# Reading a nanobody interface with ribosomal protein L16

The target, ribosomal protein L16 from Histionina: MVHSKRTKYRKYQKGRAKGVDPRSDVHFGSYGLKALEASRITEKQLEACRVAITRKIKKIGKIWIRIHPDIPVSAKPTEVRMGKGKGAIDYWMCRVKAGKVMFEIDGVSSELAKKALILGASKLPIATAFIMKEKPIAQ

The starting binder, a nanobody: DVQLVESGGGVVQPGGSLRLSCVASGYTFDYAYAGWYRQAPGKEREKVAHIYDGGLTGYADSAKGRFTISRDESKNTVYLQMNSLRPEDTAAYYCRAYIYSKDELYWGQGTLVTVSS

Predicted structure:
């Protein structure tokens, strides 16, 4: 578990609209899964999506995850005793905006990529779209 | 602008069936995502079913086993087959779809379904 050592180095403030590419093209691989609406995605949802994709592409594909559940959500105060557990982290999440490419893959056919990414999307709470880095075959 | 057009709503008795249809008006309908949503009076709009390009479907618990979402690519149409209808299914039903060329989700105008004797 490497990410636990780095929680102090990153600010939890993000979601600034400036600097977000409104077209959000596929950047690392050949295929992507794009958010079609804004939402909050929990670490558990992200992991379920990742596992679903990874199972489909197995050893032959590569995956990139472009969202990070960096935002801690505190436990409810009513369960916290004095001087103990206050501010304890219940779970982690991230915010995504419409147009964000959340997952990318490569090393598989377009048909397998679509099946894998859409299966992963079933674990997420938002509408999504499969996209490709190259233009669809129109000619 | 793009307009999704629903049809097939109406009044039906409990236990009856209806089939809703959704097409994009005057536009080649190339969607990655389509879904049916409903809103009963005084309630928030909720997803009923969705279908992805490639055929993967999902359903709300209230719809499972009774409703079937499907797609006819030759007619550029998304359907919702609703069976064993109950009074609590009474709502306005809305189509929602993503249009690749517009890079945006769209809503239809809605079609009313009333389940009552």
């Amino acid at each position: 578990m490497v990410h636990s050592k780095r929680t102090k180095y990153r600010k939890y403030q993000k979601g600034r609209a400036k600097g977000v590419d409104p077209r959000s093209d596929v950047h690392f691989g050949s295929y992507g899964l794009k958010a079609l609406e804004a939402s909050r995605i929990t670490e558990k949802q992200l992991e379920a999506c990742r596992v679903a994709i990874t199972r489909k592409i197995k050893k032959i594909g590569k995956i990139w995850i472009r969202i990070h559940p960096d935002i801690p959500v505190s436990a409810k105060p009513t369960e916290v005793r004095m001087g103990k557990g206050k501010g304890a982290i219940d779970y982690w999440m991230c915010r995504v905006k419409a147009g964000k490419v959340m997952f990318e893959i490569d090393g598989v056919s377009s048909e397998l990529a679509k099946k894998a990414l859409i299966l992963g999307a079933s674990k997420l709470p938002i509408a999504t779209a499969f996209i490709m880095k190259e233009k669809p075959i129109a000619q | 602008d793009v307009q999704l057009v629903e049809s097939g709503g109406g009044v039906v008795q409990p236990g009856g069936s209806l089939r809703l249809s959704c097409v994009a008006s005057g536009y080649t309908f190339d969607y990655a995502y389509a879904g049916w949503y409903r809103q009963a009076p005084g309630k928030e709009r909720e997803k009923v079913a969705h279908i992805y390009d490639g055929g993967l479907t999902g359903y709300a618990d209230s719809a499972k086993g009774r409703f079937t979402i499907s797609r006819d690519e030759s007619k550029n149409t998304v359907y919702l087959q609703m069976n064993s209808l109950r009074p609590e299914d009474t709502a306005a039903y809305y189509c929602r779809a993503y249009i690749y060329s517009k890079d945006e989700l769209y809503w239809g105008q809605g079609t009313l379904v009333t389940v009552s004797s």

Residues are numbered sequentially along each chain, without an antibody numbering scheme. Every structure and outcome here was computed, and none was measured in a laboratory.

The site on the target included a helix bearing Lys114 and Ile118, a stretch running from a loop at Ala127 into a strand at Thr128, Ala129 and Phe130, and a neighboring patch of Lys34, Leu36 and Glu37. The binder's CDR2 loop faced the helix and Thr128, CDR1 lay against the alanines, and CDR3 reached Phe130 and the neighboring patch.

Each candidate carried mutations in the binder and was compared with the working design, the best one up to that point.

## 1. Positions 52 and 96

Relative to the starting design, tyrosine 52 to serine with arginine 96 to histidine made the predicted interaction much weaker. Tyr52, in CDR2, had rested against the target's Ile118, Ala121 and Thr128 and hydrogen-bonded to that threonine. Arg96, in CDR3, had formed a salt bridge with the target's Glu37. The candidate had no reliable pose, and either of the shorter side chains could have been responsible.

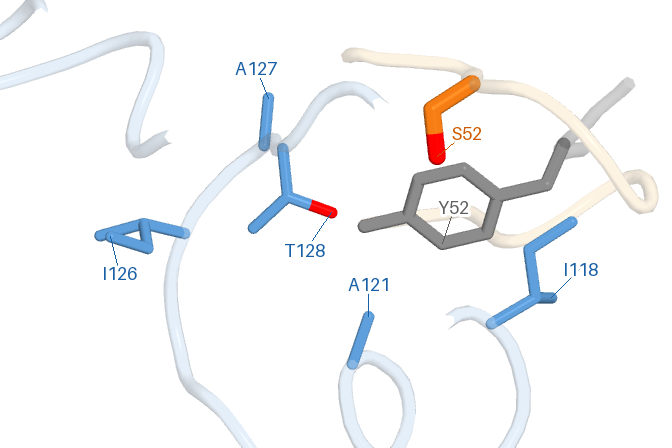
Tyrosine 52 to serine near target Ile118, Ala121 and Thr128, with the old side chain gray, the new one orange and target residues blue. Only one of the repeated predictions is pictured each time, with dashes for its possible hydrogen bonds; the text goes by what most predictions agree on, which may be fewer bonds.

## 2. Position 54

With glycine 54 to threonine, the predicted affinity rose. Glycine, which lacks a side chain, had made no lasting contact from this CDR2 position, whereas threonine nestled against the target's Lys114 and Ile118. It probably filled vacant space beside the helix. This candidate became the working design.

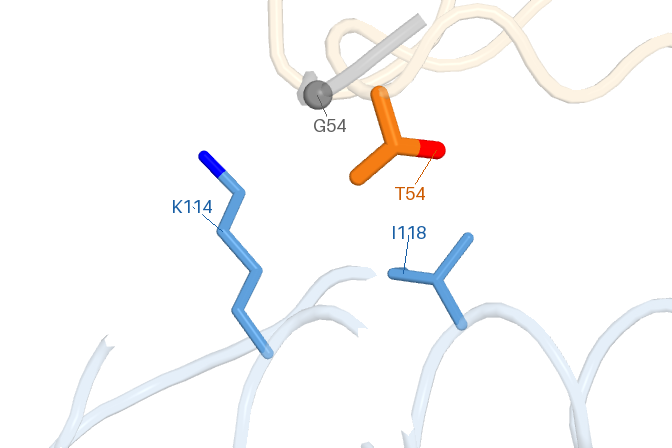
Glycine 54 to threonine beside target Lys114 and Ile118.

## 3. Position 103

Judged against the working design, aspartate 103 to asparagine conferred diminished predicted binding. Asp103, in CDR3, had formed a salt bridge with the target's Lys34, which asparagine only grazed. The side chains are similar in shape, so the missing negative charge was the likely cause. Aspartate was kept.

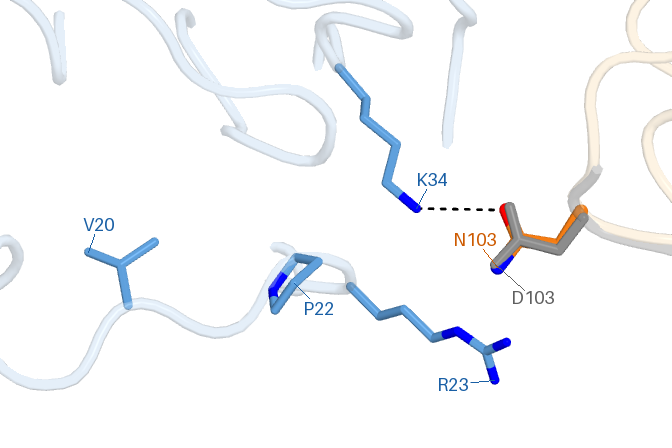
Aspartate 103 to asparagine near target Val20, Arg23 and Lys34.

## 4. Positions 32 and 105

Alanine 32 to isoleucine with leucine 105 to phenylalanine made the modelled interaction far weaker. Ala32, in CDR1, had lightly brushed the target's Ala129, and Leu105, in CDR3, had leaned on the target's Leu36. With both enlarged, no dependable pose emerged. Crowding was plausible, but this candidate alone could not show where.

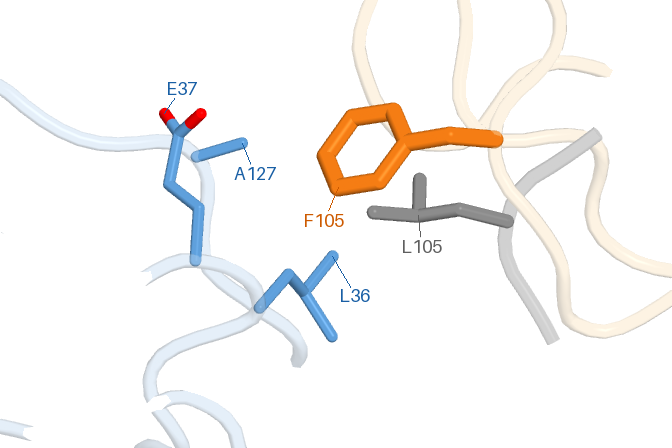
Leucine 105 to phenylalanine near target Leu36, Glu37 and Ala127.

## 5. Position 52

With tyrosine 52 to arginine, the expected affinity fell sharply. Tyrosine had lain against the target's Ile118 and hydrogen-bonded to Thr128, including its backbone. The arginine candidate could not be placed with confidence. Arginine can donate hydrogen bonds too, but a flexible, charged chain probably suited this partly nonpolar surface less than a rigid ring did.

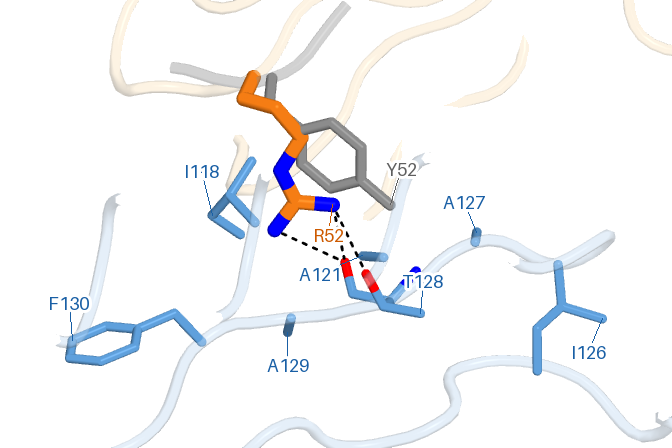
Tyrosine 52 to arginine among target Ile118, Ala121 and Thr128.

## 6. Positions 33 and 105

Tyrosine 33 to tryptophan with leucine 105 to phenylalanine conferred greatly improved predicted binding. Each new residue kept its predecessor's partner: Trp33, in CDR1, covered the target's Ala127, and Phe105 covered the target's Leu36. Elsewhere, the binder's Tyr52 gained packing against target Thr128, while its Tyr98 lost packing against target Ala129.

The larger side chains may have buried more nonpolar surface, though neither could be credited alone. Since Phe105 was accommodated here, Ile32 became the likelier problem in candidate 4. Trp33 and Phe105 joined Thr54 in the working design.

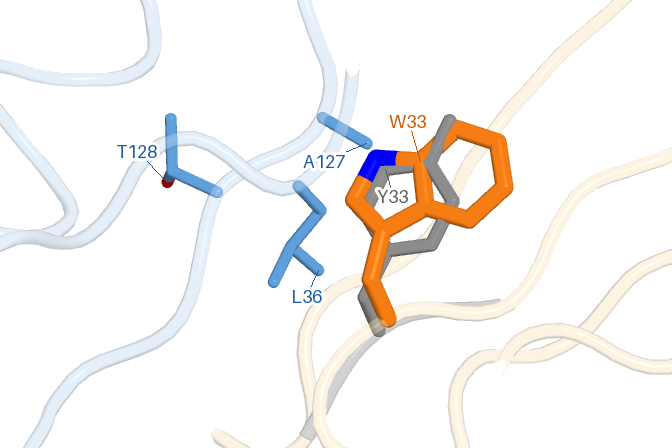
Tyrosine 33 to tryptophan near target Leu36, Ala127 and Thr128.

## 7. Positions 32 and 96

Relative to the new working design, alanine 32 to serine with arginine 96 to phenylalanine made the predicted interaction much weaker. Ala32 had sat against the target's Ala129, and Arg96 had paired with the target's Glu37. No trustworthy pose remained. A hydroxyl at a nonpolar contact and an uncharged ring beside a carboxylate were both possible mismatches.

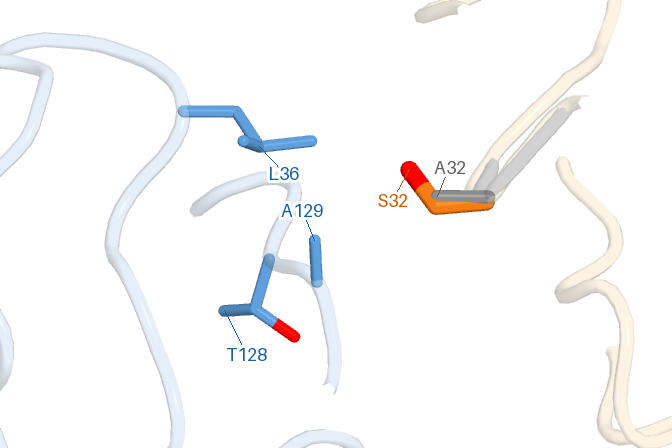
Alanine 32 to serine near target Leu36, Thr128 and Ala129, with the candidate laid onto the earlier design's pose.

## 8. Position 100

With tyrosine 100 to isoleucine, the computed affinity fell. Tyr100, in CDR3, had hydrogen-bonded to the backbone of the target's Phe130, while isoleucine made no persistent contact. A shorter, purely hydrocarbon side chain presumably had little to offer that polar backbone.

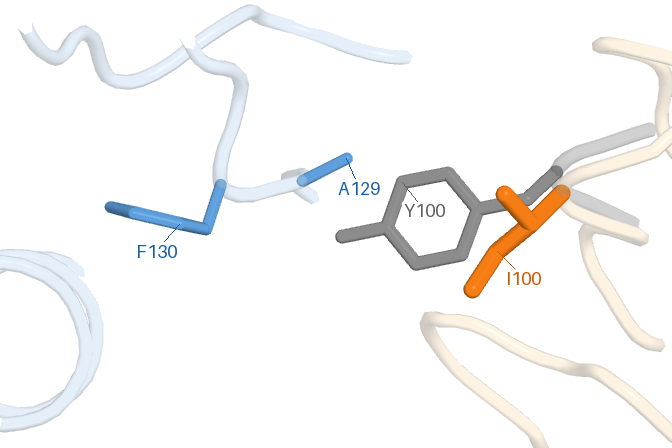
Tyrosine 100 to isoleucine beside target Ala129 and Phe130.

## 9. Positions 33 and 100

Tryptophan 33 to methionine with tyrosine 100 to leucine conferred greatly diminished predicted binding. The mutations removed the broad ring over the target's Ala127 and the tyrosine that had bonded to the backbone of target Phe130. The candidate found no convincing pose, and the share due to each mutation was unknown.

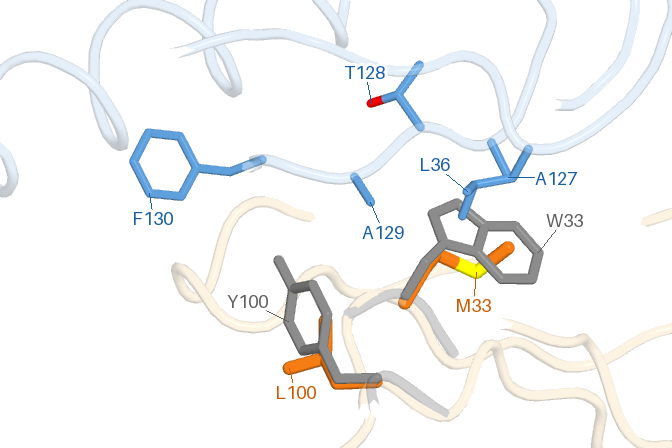
Tryptophan 33 to methionine and tyrosine 100 to leucine near target Ala127 and Phe130, with the candidate laid onto the earlier design's pose.

## 10. Position 98

Tyrosine 98 to leucine made the modelled interaction far weaker. Tyr98, in CDR3, had pressed against the target's Leu36, and with leucine the binder's placement became uncertain. Because leucine is also hydrophobic, the position apparently needed something more, perhaps tyrosine's reach or flat shape.

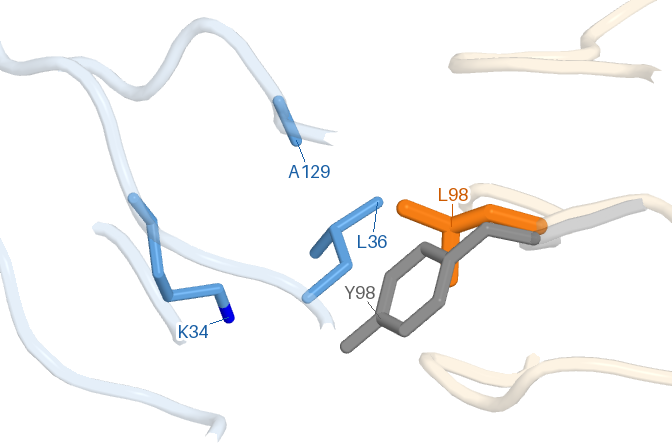
Tyrosine 98 to leucine near target Lys34, Leu36 and Ala129, with the candidate laid onto the earlier design's pose.

## 11. Positions 96 and 103

With arginine 96 to lysine and aspartate 103 to asparagine, the predicted affinity stayed about where it was. The original salt bridges faded to glancing contacts, Lys96 with the target's Glu37 and Asn103 with the target's Lys34.

The contacts did not explain why this cost so little when Asn103 alone had been unfavorable in candidate 3. The intervening mutations at 33 and 105 may have made the interface less dependent on these charge pairs. The working design kept Arg96 and Asp103.

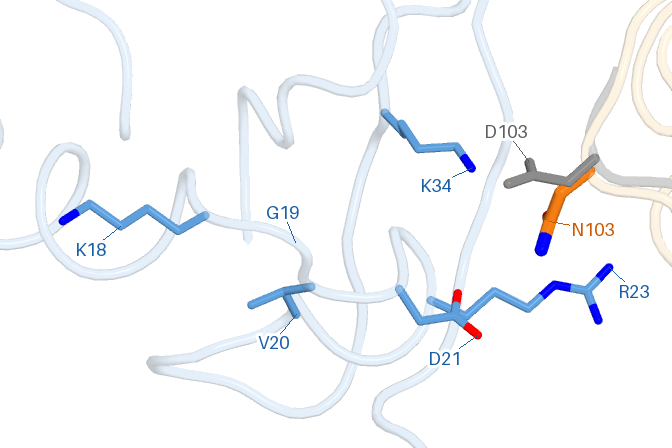
Aspartate 103 to asparagine near target Lys18, Val20 and Lys34.

## 12. Positions 53 and 98

Judged against the working design, aspartate 53 to glutamate with tyrosine 98 to aspartate conferred much poorer predicted binding. Asp53, in CDR2, had formed a salt bridge with the target's Lys114, and Tyr98 had covered the target's Leu36. No reliable pose was obtained. Replacing that ring with a short, charged group was the stronger suspect given candidate 10, although glutamate could have contributed.

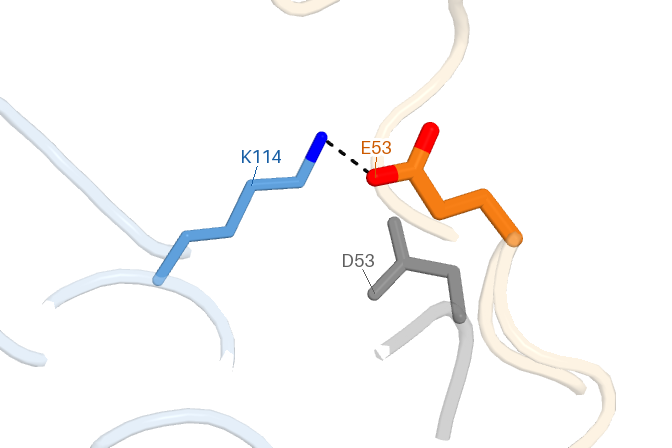
Aspartate 53 to glutamate beside target Lys114.

## 13. Positions 100 and 103

Tyrosine 100 to leucine with aspartate 103 to asparagine made the expected interaction much weaker. Leu100 lost the hydrogen bond to the target's Phe130 backbone and found no stable partner. Asn103 held the target's Lys34 by a hydrogen bond in place of the salt bridge. The binder's Ala32 and Tyr52 also lost their packing against target Ala129 and Thr128, respectively, suggesting a wider loosening along the strand.

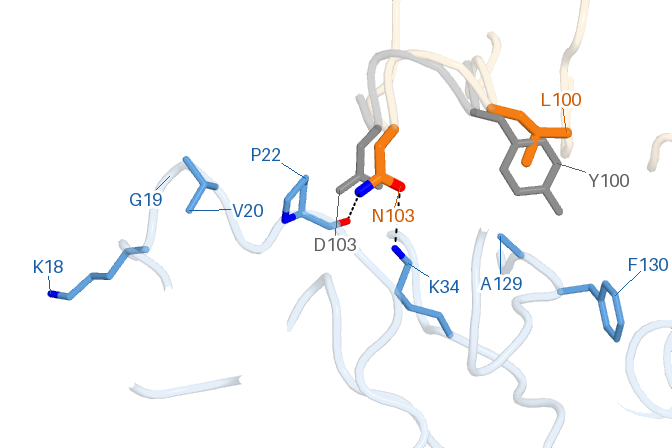
Tyrosine 100 to leucine and aspartate 103 to asparagine near target Phe130 and Lys34.

## 14. Position 52

With tyrosine 52 to phenylalanine, the predicted affinity fell steeply. The ring still lay against the target's Ile118 and Thr128, and also met Ala121, but the hydrogen bonds to Thr128 vanished. Only a hydroxyl had been removed, which suggested that packing alone could not hold this position.

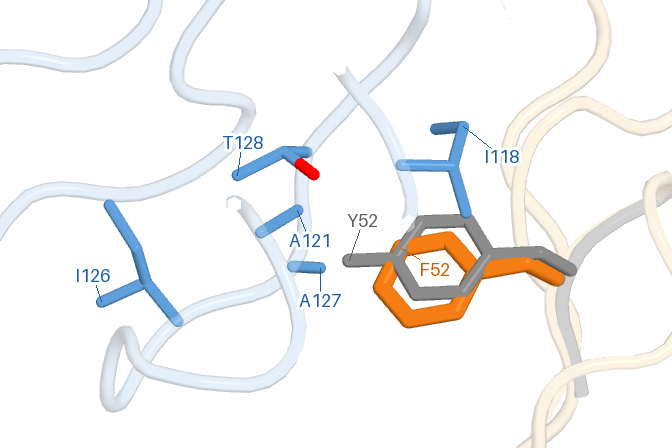
Tyrosine 52 to phenylalanine among target Ile118, Ala121 and Thr128.

## 15. Position 100

Tyrosine 100 to phenylalanine conferred greatly diminished binding in the model. The hydrogen bond to the target's Phe130 backbone gave way to a faint contact, and the binder's Ala32 lost its packing against target Ala129. Here too, the hydroxyl appeared to supply a hold that the ring could not.

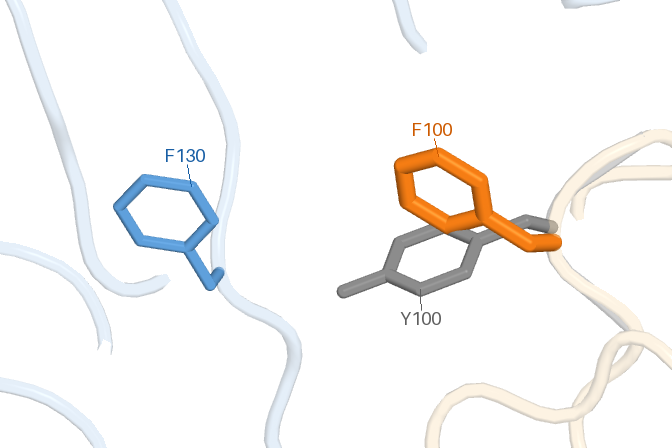
Tyrosine 100 to phenylalanine beside target Phe130, with the old binder laid onto the new pose.

## 16. Position 100

Tyrosine 100 to methionine made the predicted interaction far weaker. Methionine only skimmed the target's Phe130, and the binder's Ala32 again lost its packing against target Ala129. Like every replacement tried here, it lacked tyrosine's hydroxyl for bonding to the backbone. The contacts left unclear why isoleucine had cost less.

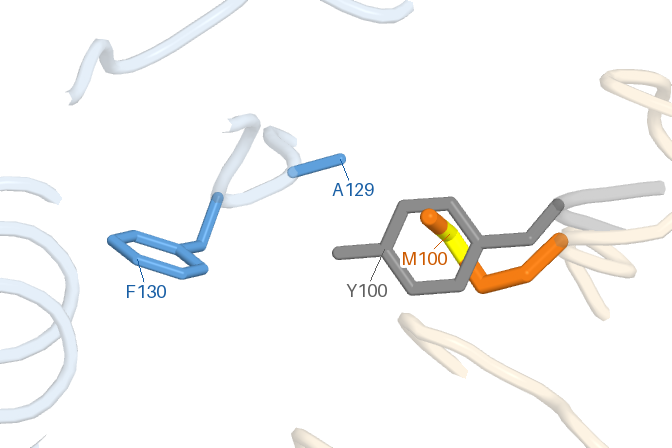
Tyrosine 100 to methionine beside target Ala129 and Phe130.

## 17. Position 52

With tyrosine 52 to arginine, now alongside Trp33 and Phe105, the computed affinity fell sharply. As in candidate 5, no credible pose survived the removal of the tyrosine that had packed against target Ile118 and bonded to Thr128. The gains elsewhere apparently could not compensate.

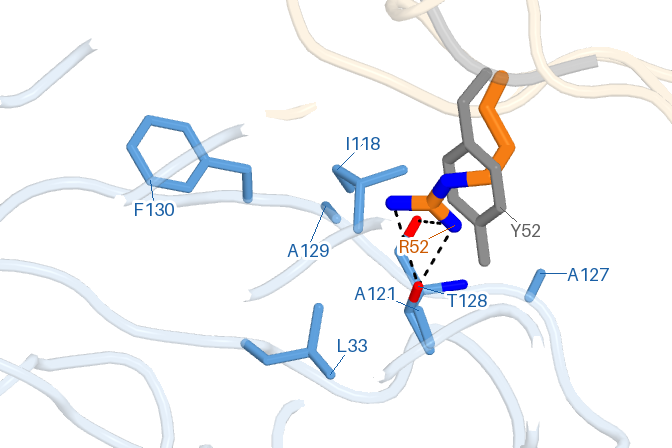
Tyrosine 52 to arginine near target Ile118, Thr128 and Phe130.

## 18. Positions 53 and 96

Aspartate 53 to glutamate with arginine 96 to proline conferred greatly diminished predicted binding. Glu53 preserved the salt bridge to the target's Lys114 and added packing against Lys114 and Ile118. Pro96 lost the bridge to the target's Glu37 and made no regular contact. Since that bridge had faded harmlessly in candidate 11, proline may have done further damage by constraining the base of CDR3, though the mutations were not separated.

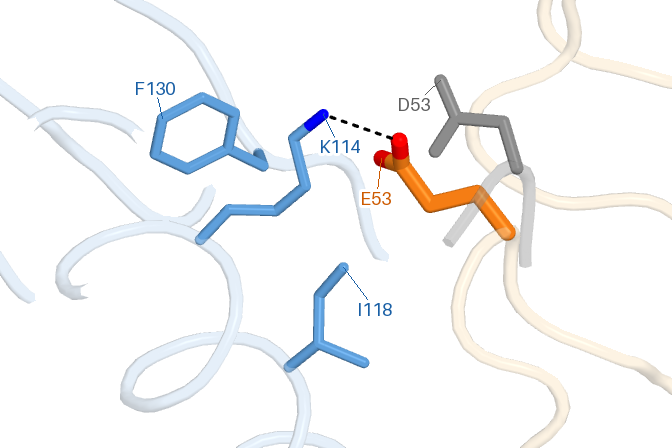
Aspartate 53 to glutamate near target Lys114, Ile118 and Phe130.

## The resulting design

The best design overall was candidate 6, carrying tyrosine 33 to tryptophan, glycine 54 to threonine and leucine 105 to phenylalanine. Its interface was modelled with confidence, and its predicted binding was far better than that of the starting design.

Its sequence: DVQLVESGGGVVQPGGSLRLSCVASGYTFDYAWAGWYRQAPGKEREKVAHIYDTGLTGYADSAKGRFTISRDESKNTVYLQMNSLRPEDTAAYYCRAYIYSKDEFYWGQGTLVTVSS

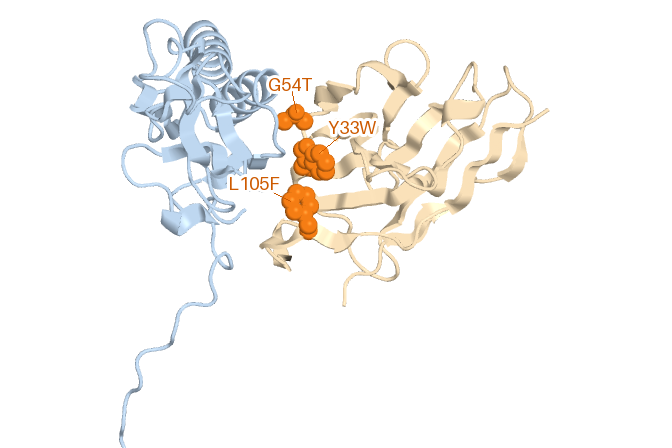
The whole final complex, with the target pale blue, the binder pale orange and the side chains that differ from the start as orange spheres.

## What the predictions favored for this target

The predictions favored tyrosines at binder positions 52 and 100, hydrogen-bonded to the target's strand at Thr128 and Phe130. Even phenylalanine was a poor substitute at either. Around them, they favored close nonpolar packing: Tyr98 and Phe105 on target Leu36, Trp33 on target Ala127, and Thr54 and Leu56 against the target's helix at Ile118. Trp33 and Phe105 were supported as a pair.

The best design also matched the target's charges, with Asp53 facing Lys114, Arg96 facing Glu37 and Asp103 facing Lys34. The last two pairings appeared more forgiving, since lysine at 96 and asparagine at 103 were tolerated together.

The clearest things to avoid were losing the hydroxyl at binder position 52 or 100, placing arginine at 52, and exchanging the ring at 98 for leucine. Keeping a small alanine at 32 and a positive charge at 96 also looked prudent, although that evidence came only from paired mutations.